Biochemist: The target is CTP--molybdopterin cytidylyltransferase: MTTTGALLLAAGKSRRFGGDKRAARLPSGTTVAAETLHHLSAAFDAVHVVLRENDSDAFIESLTIEAPNAGFSRCQDAHLGMGHSLAHGVAQVVNWDCLAVCLADMPFIQARTYRQLIEAFKAEASSGAILVPTYQSKRGHPVLFGSEHFPAMQLLQGDEGAKTLLEAQANNVHFVEINDAAILRDIDQPTDLLSTAKRD

The starting binder is a nanobody, numbered sequentially along its chain: QVQLAETGGGLVQPGGARTLSCAASESISSFSTMGWYRQAPGKPRELVAEIISDGSTFYGDSLKGRFTISRDNAANTVNLQMNNLAPEDTALYYCNARRWVDNLRGSYWGQGTQVTVSS

Predicted complex (target, then binder):
């Protein structure tokens, strides 16, 4: 059985937002993180969520009801940067065959876009493949990694995420043009909440 | 290994009542959350009710007022009282328990108990 999972990085700080952007409400009434998780759960075989060390039970419950079967873990070193969160998260899912690095502040990517990326990854038929989505030639999210990269990903540090790994593995990177601008859109400031996203 | 056992399912007439019970192989106080989910054929699994270690309860949107979740520490069970049952309540009802072990959350499911409301 082949498992293609979403690793949702939800331990980042909301420095410019003026509050916890993961819990900010979209016009639909759902929170940014819950909406993101809803779309991931509809598309991936498995989901694992990386949380801050001290995230409240109420926040975690708001996510659990969107994806009752998702795995959850707390990352003590998340404050040291995205590389630490990613390394921690990969360690929880070493049994997956493919991993999508997903960001909790991207609620507008729909399940159908995630499914398109999953299908494109499966078409590469290689555990060494890396898939990078593009919209109008701009690199977006999520990046999908085959399981051959999991050992290196568990060694990541700092705040650059997987950037150094992508540079080192350039010959294994496959670009897929996606007709969805949402792969470029994150929530960074309160005005970013005004975009209306429909569930798939 | 955590085991959850649901009892109390079966056939019930419309307007009837049922109590489901979930027994755990470990003390229910060791879990941060216990609750009930249900799944009807062809539909996604949905929250029915859950109770958190501090006694707080949460219910699915359309179920509050008809269904009540409670914890019985002496019996080591989490119970779901269901009143005024209708055919749309027909489903397989699953007990769920969750707890943190260090930084990883465990989530455990029972095998489910069928509740069938005659139409």
């Amino acid at each position: 059985m082949t498992t293609t999972g979403a690793l949702l990085l939800a331990a980042g700080k909301s420095r410019r937002f003026g509050g916890d952007k993961r819990a900010a409400r979209l016009p639909s009434g759902t929170t940014v993180a819950a909406e993101t998780l809803h779309h991931l759960s509809a598309a991936f075989d498995a989901v694992h969520v990386v949380l801050r060390e001290n995230d409240s039970d109420a926040f975690i419950e708001s996510l659990t009801i969107e994806a009752p079967n998702a795995g959850f873990s707390r990352c003590q070193d998340a404050h040291l940067g995205m590389g630490h969160s990613l390394a921690h998260g990969v360690a929880q899912v070493v049994n997956w065959d493919c991993l999508a690095v997903c960001l909790a502040d991207m609620p507008f990517i729909q399940a159908r876009t995630y499914r398109q990326l999953i299908e494109a990854f499966k078409a590469e038929a290689s555990s060494g493949a890396i898939l990078v989505p593009t919209y109008q030639s701009k690199r977006g999210h999520p990046v999908l990694f085959g399981s051959e990269h999991f050992p290196a990903m568990q060694l990541l540090q700092g705040d650059e995420g997987a950037k150094t790994l992508l540079e080192a593995q350039a010959n294994n990177v496959h670009f897929v043009e996606i007709n969805d601008a949402a792969i470029l859109r994150d929530i960074d400031q309160p005005t970013d909440l005004l975009s209306t996203a429909k569930r798939d | 290994q955590v085991q959850l056992a649901e009892t109390g399912g079966g056939l019930v007439q419309p307007g009837g009542a049922r109590t489901l019970s979930c027994a755990a192989s470990e003390s229910i106080s060791s879990f941060s959350t216990m609750g009930w989910y249900r799944q009807a054929p062809g539909k996604p699994r949905e929250l029915v009710a859950e109770i958190i270690s501090d006694g707080s309860t949460f219910y699915g949107d359309s179920l509050k007022g008809r269904f009540t979740i409670s914890r019985d520490n002496a019996a080591n069970t989490v119970n779901l009282q269901m009143n005024n049952l209708a055919p749309e309540d027909t489903a397989l009802y699953y007990c769920n328990a969750r707890r943190w072990v260090d930084n990883l959350r465990g989530s455990y499911w029972g095998q489910g108990t069928q509740v069938t409301v005659s139409s």

All structures and shifts in binding here are computed predictions, unconfirmed by measurement.

Should the binder change R98N be considered a downgrade from the start?

Structural biologist: No, it is predicted to be a lateral move, so we keep the starting design. In CDR3, R98 forms a salt bridge with target E61 and rests against target T64. Asparagine holds neither, and binder R105 also loses its hydrogen bond to T64. The contacts don't explain why this costs so little.

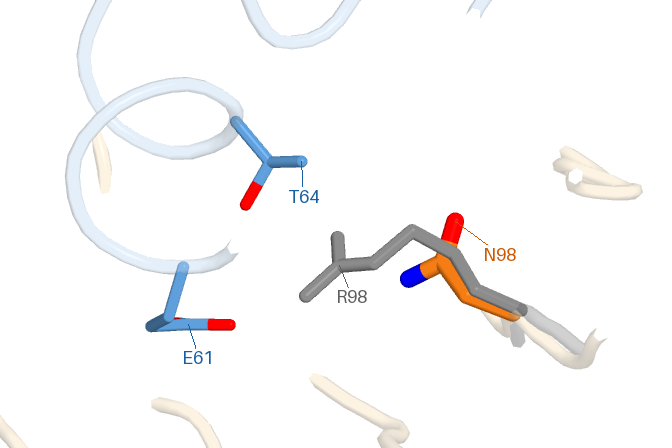
R98N near target E61 and T64, with the old side chain gray, the new one orange and target residues blue. Each close-up shows one of several predicted models, with close polar atoms joined by dashes; the text counts only contacts that most of the models share.

Biochemist: Rate W100Y as positive, negative or null for affinity.

Structural biologist: Strongly negative, by prediction. This CDR3 tryptophan lies against target I60, F72, S73 and R74, spanning a helix and a strand. The tyrosine variant cannot be placed reliably, perhaps because a single ring covers too little of that patch.

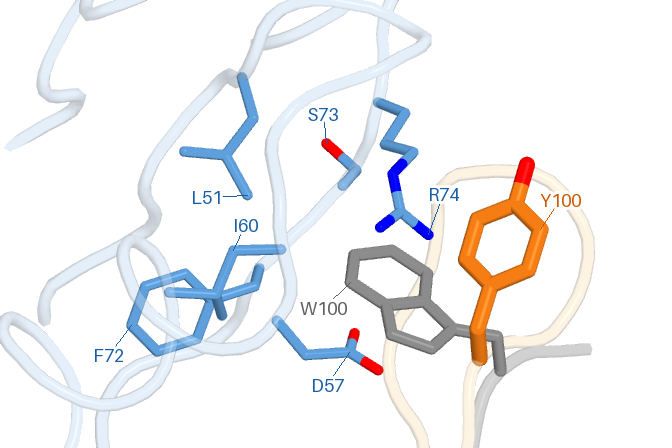
W100Y overlaid on the earlier pose, with target I60, F72, S73 and R74.

Biochemist: True or false: E50R would boost affinity.

Structural biologist: False; predicted affinity goes down. E50 in CDR2 sits near the like charge of target E61, so a reversal looks attractive. Yet arginine leaves the binding arrangement uncertain. It may crowd the interface, though no contacts establish that.

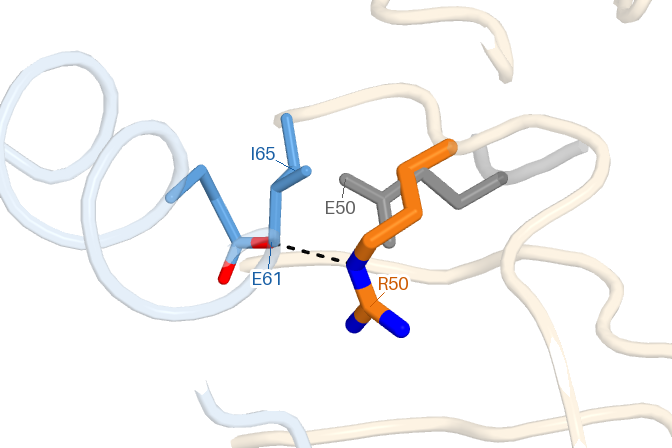
E50R beside target E61 and I65.

Biochemist: Does binding get worse or better with R105D?

Structural biologist: Far worse, as modelled. R105 in CDR3 hydrogen-bonds to target T64 and lies against target F72, pairing with it backbone to backbone. Aspartate gives no dependable placement. I suspect a short, negative side chain is poorly suited to a site near target E61.

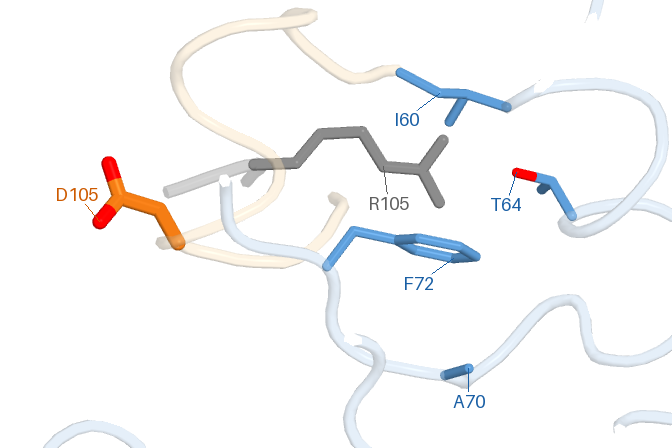
R105D overlaid on the earlier pose, with target I60, T64, A70 and F72.

Biochemist: Assume N103R is introduced. Is binding predicted to drop?

Structural biologist: Yes, it is predicted to drop. N103 in CDR3 touches target R74, and their backbones share a hydrogen bond. The variant's position is unresolved, but repulsion between the two arginines is a plausible cause.

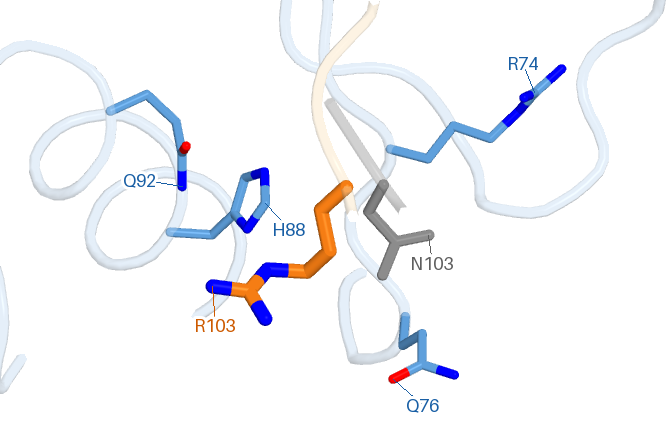
N103R overlaid on the earlier pose, with target R74, Q76, H88 and Q92.

Biochemist: Would R105Y count as a downgrade?

Structural biologist: Yes, a predicted downgrade. Where arginine engages target T64 and F72, tyrosine yields no trustworthy arrangement. A bulky ring with a hydroxyl apparently cannot replace a flexible, positive side chain here.

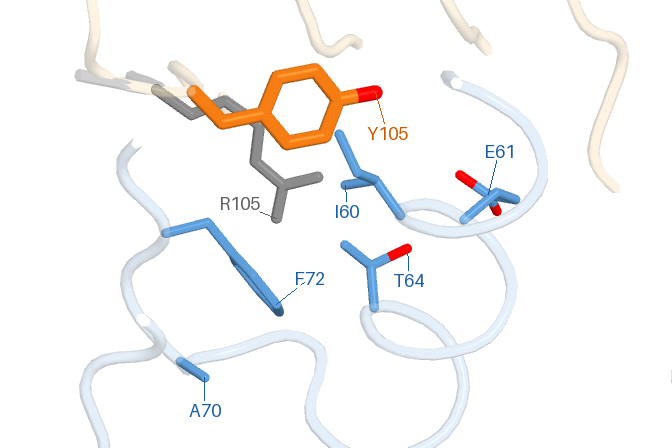
R105Y among target I60, E61, T64, A70 and F72.

Biochemist: How do you rate W100Q: positive, negative or null?

Structural biologist: Negative, by a large computed margin. Glutamine can donate a hydrogen bond, as tryptophan can, but lacks the broad face that covers target I60 and F72 through R74. No convincing complex emerges, which again suggests that ring area matters.

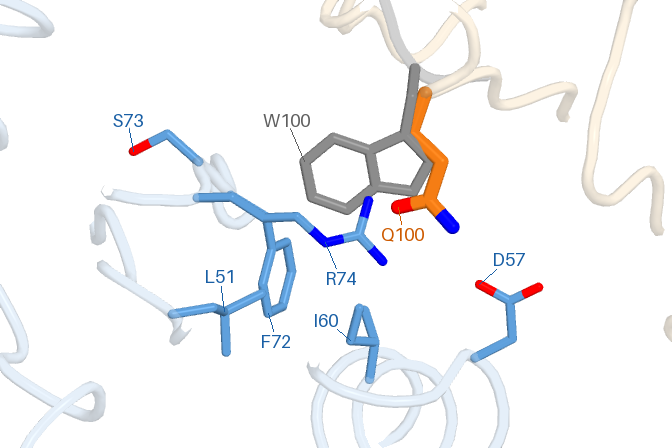
W100Q overlaid on the earlier pose, with target I60, F72, S73 and R74.

Biochemist: True or false: S56T raises affinity.

Structural biologist: True, predicted affinity goes up, and this becomes the working design. Threonine adds a methyl group in CDR2, but neither residue has a lasting contact with the target in this round, so the contacts leave the gain unexplained.

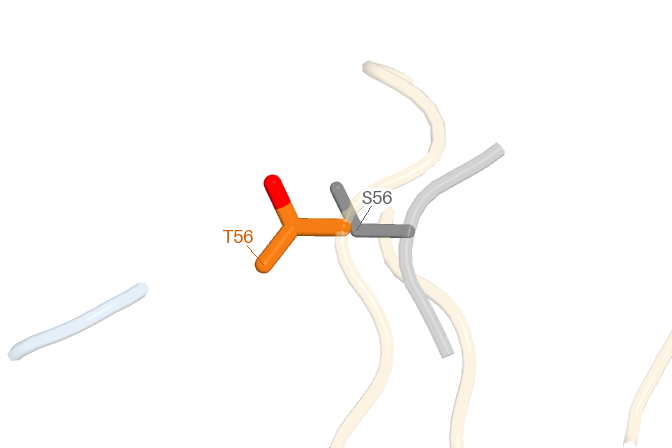
S56T, with no target residue close enough to draw.

Biochemist: With T33N on top of that, is binding worse or better?

Structural biologist: Most likely neither, the predictions say, so T33 stays. This CDR1 threonine touches target E61 and hydrogen-bonds to it; asparagine keeps only the bond. Binder R98 trades its E61 salt bridge for a hydrogen bond to the backbone of target P68, while binder I52 and F58 lose touch with target D57 and A58, respectively. The gain may offset the losses.

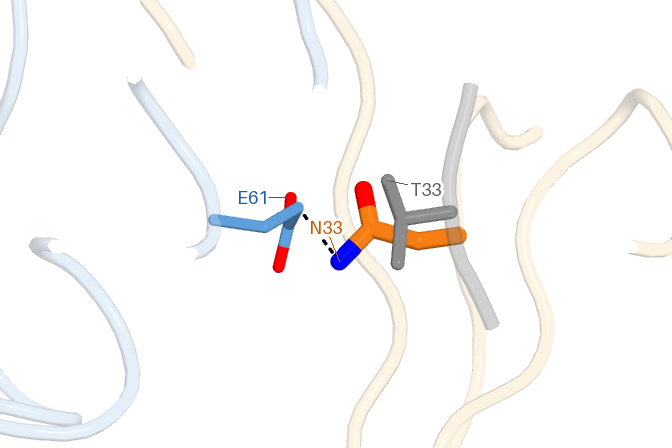
T33N beside target E61.

Biochemist: Suppose we introduce R105N. Is binding expected to fall?

Structural biologist: Yes, it is expected to fall steeply. In the working design, R105 has a salt bridge to target E61 alongside its contacts with T64 and F72. Asparagine gives no clear binding mode, plausibly because it lacks both reach and charge.

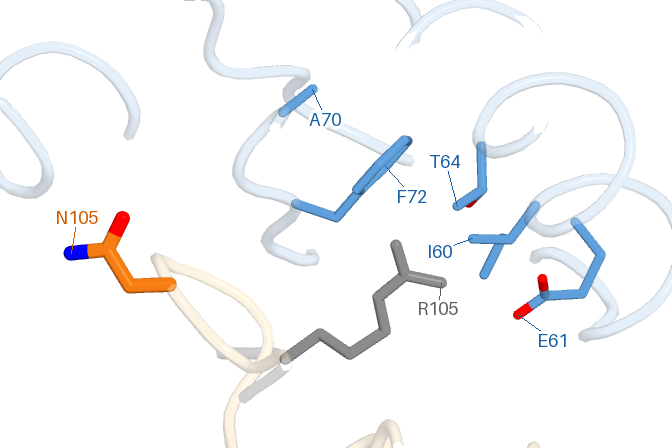
R105N overlaid on the earlier pose, with target E61, T64 and F72.

Biochemist: Is I52V/R98K a downgrade from the working design?

Structural biologist: No, a predicted upgrade, and both changes carry forward. In CDR2, the smaller valine keeps isoleucine's contacts with target D57 and A58 and adds E61. In CDR3, lysine preserves the salt bridge to target E61 but lets go of T64. Binder T56 now meets target A58, while binder E50 stops pressing against target E61. The fit along this helix may be better, but neither change can be credited alone.

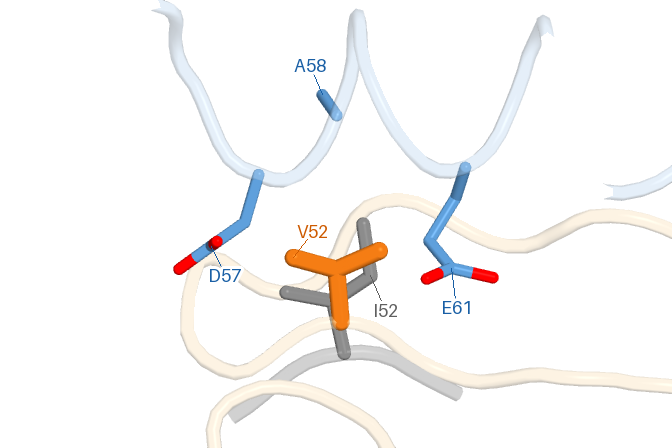
I52V beside target D57, A58 and E61.

Biochemist: Is G106Q positive, negative or null for affinity?

Structural biologist: Positive, as computed, so it joins the working design. Neither residue at this CDR3 position steadily touches the target. Replacing glycine could restrain the loop next to binder R105, but that is conjecture.

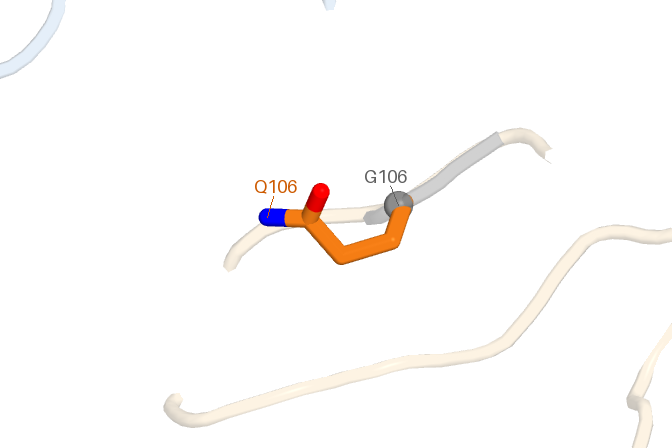
G106Q, with no target residue near enough to show.

Biochemist: True or false: T33A would strengthen binding.

Structural biologist: False; predicted affinity stays level, and we keep threonine. Both residues nestle against target E61. Since asparagine is also tolerated, the hydroxyl at this position seems dispensable.

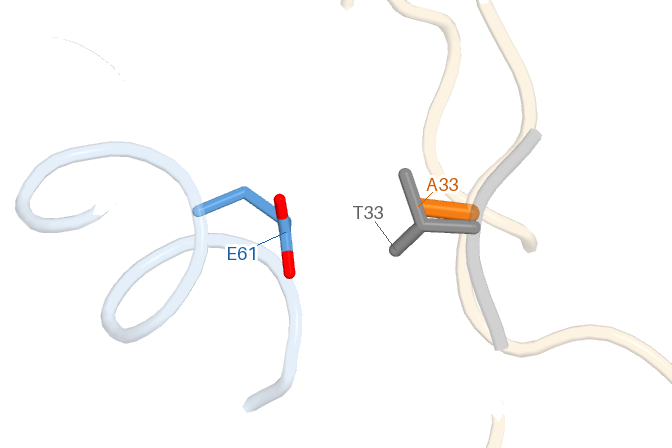
T33A beside target E61.

Biochemist: Does R105S make binding worse or better?

Structural biologist: Much worse, by prediction. Serine retains the backbone hydrogen bond and packing with target F72, but loses the salt bridge to target E61 and the hydrogen bond to T64. That suggests backbone pairing is insufficient without the interactions of arginine's charged tip.

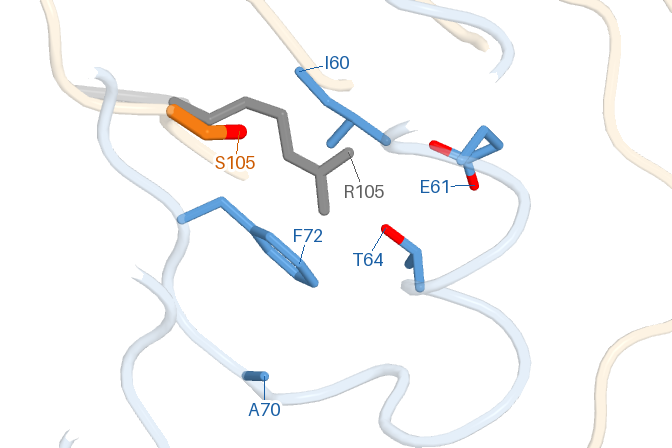
R105S among target I60, E61, T64, A70 and F72.

Biochemist: Assume F58W goes in. Is binding predicted to drop?

Structural biologist: Yes, a large drop is predicted. F58 in CDR2 lies along target E61, S62 and I65. Tryptophan keeps the first two but reaches target A58 in place of I65. The larger ring may fit poorly, sacrificing a useful hydrophobic partner.

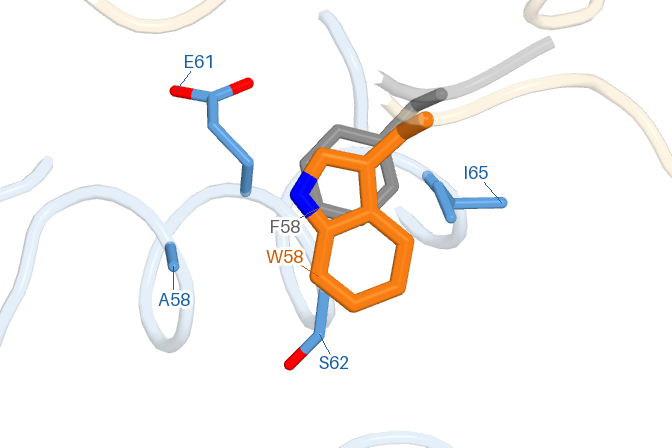
F58W against target A58, E61, S62 and I65.

Biochemist: Should we consider V52T a downgrade?

Structural biologist: Yes, it is modelled as one. Valine touches target D57, A58 and E61, whereas threonine keeps only E61. Their shapes are similar, so exchanging a methyl for a hydroxyl probably removes useful nonpolar packing.

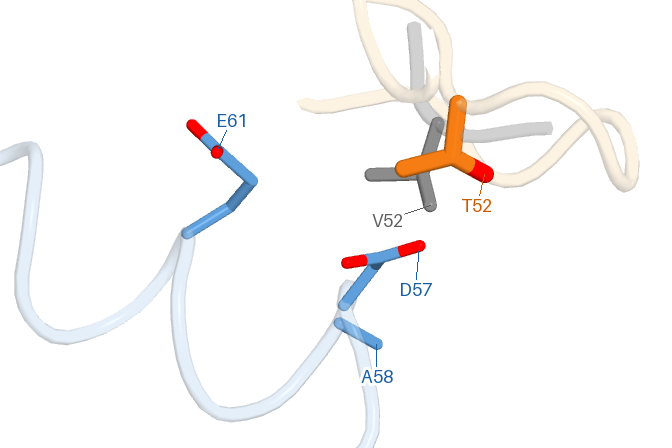
V52T beside target D57, A58 and E61.

Biochemist: Rate S32T as positive, negative or null.

Structural biologist: Negative, according to the prediction. Both serine and threonine at this CDR1 position sit against target D57. The extra methyl might be awkward to accommodate, but the contacts show no cause.

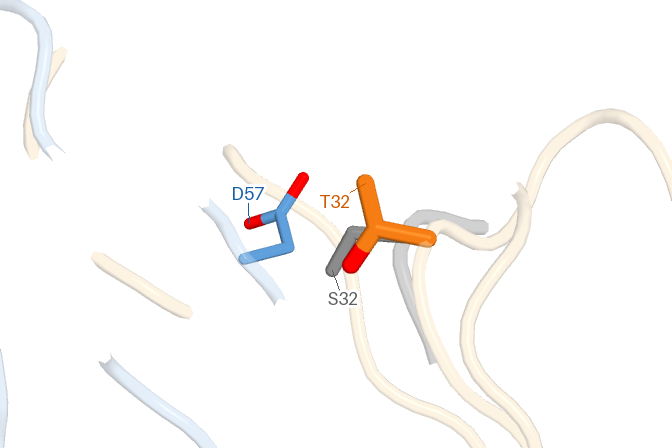
S32T beside target D57.

Biochemist: True or false: F58D/K98H would boost affinity.

Structural biologist: False; computed affinity falls sharply. Aspartate gives up phenylalanine's packing along the target helix, only grazing I65, and brings negative charge toward an acidic surface. Histidine, shorter than lysine and mostly neutral, loses the salt bridge and just brushes target E61 and T64. Binder V52 parts from target D57 and E61, and binder T56 from target A58, although framework W109 picks up target P68. The two changes' shares of the loss cannot be separated.

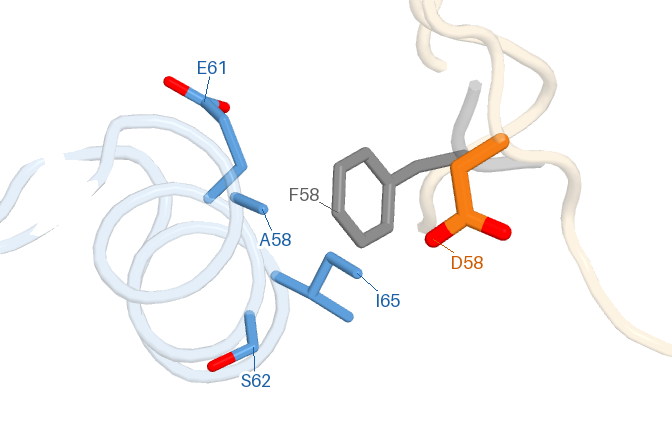
F58D beside target A58, E61, S62 and I65.

Biochemist: Which design is best overall?

Structural biologist: The one carrying I52V/S56T/R98K/G106Q. It is predicted to bind far better than the start, with a confidently modelled interface. Its sequence is: QVQLAETGGGLVQPGGARTLSCAASESISSFSTMGWYRQAPGKPRELVAEIVSDGTTFYGDSLKGRFTISRDNAANTVNLQMNNLAPEDTALYYCNAKRWVDNLRQSYWGQGTQVTVSS

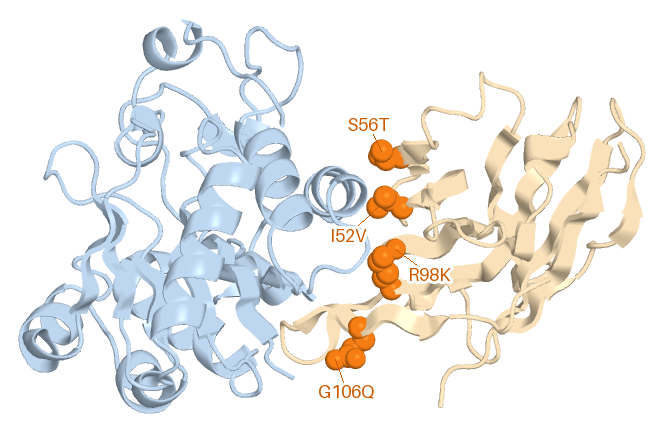
The final complex, with the target pale blue, the binder pale orange and side chains differing from the start as orange spheres.

Biochemist: What does this target want from a binder?

Structural biologist: The predictions favor a CDR3 that engages both the target's helix and its neighbouring strand. Binder W100 supplies a broad aromatic face over target I60 and F72 through R74, plus a hydrogen bond to D57. Binder N103 and R105 pair with the strand's backbone, and the long, positive R105 side chain reaches target E61 and T64. Binder K98 also bridges to E61, though asparagine at 98 is tolerated in the starting design.

Along the helix, they favor nonpolar side chains of the right size: valine at binder 52, phenylalanine at 58, and framework L47 left against target I65. Binder T56 and Q106 help for reasons the contacts don't settle, while position 33 accepts alanine or asparagine.

In the binder, they argue against shrinking W100, replacing R105, enlarging F58, putting threonine at 32 or 52, or putting arginine at 50 or 103, even where, as at 50, a nearby target charge seems to invite it.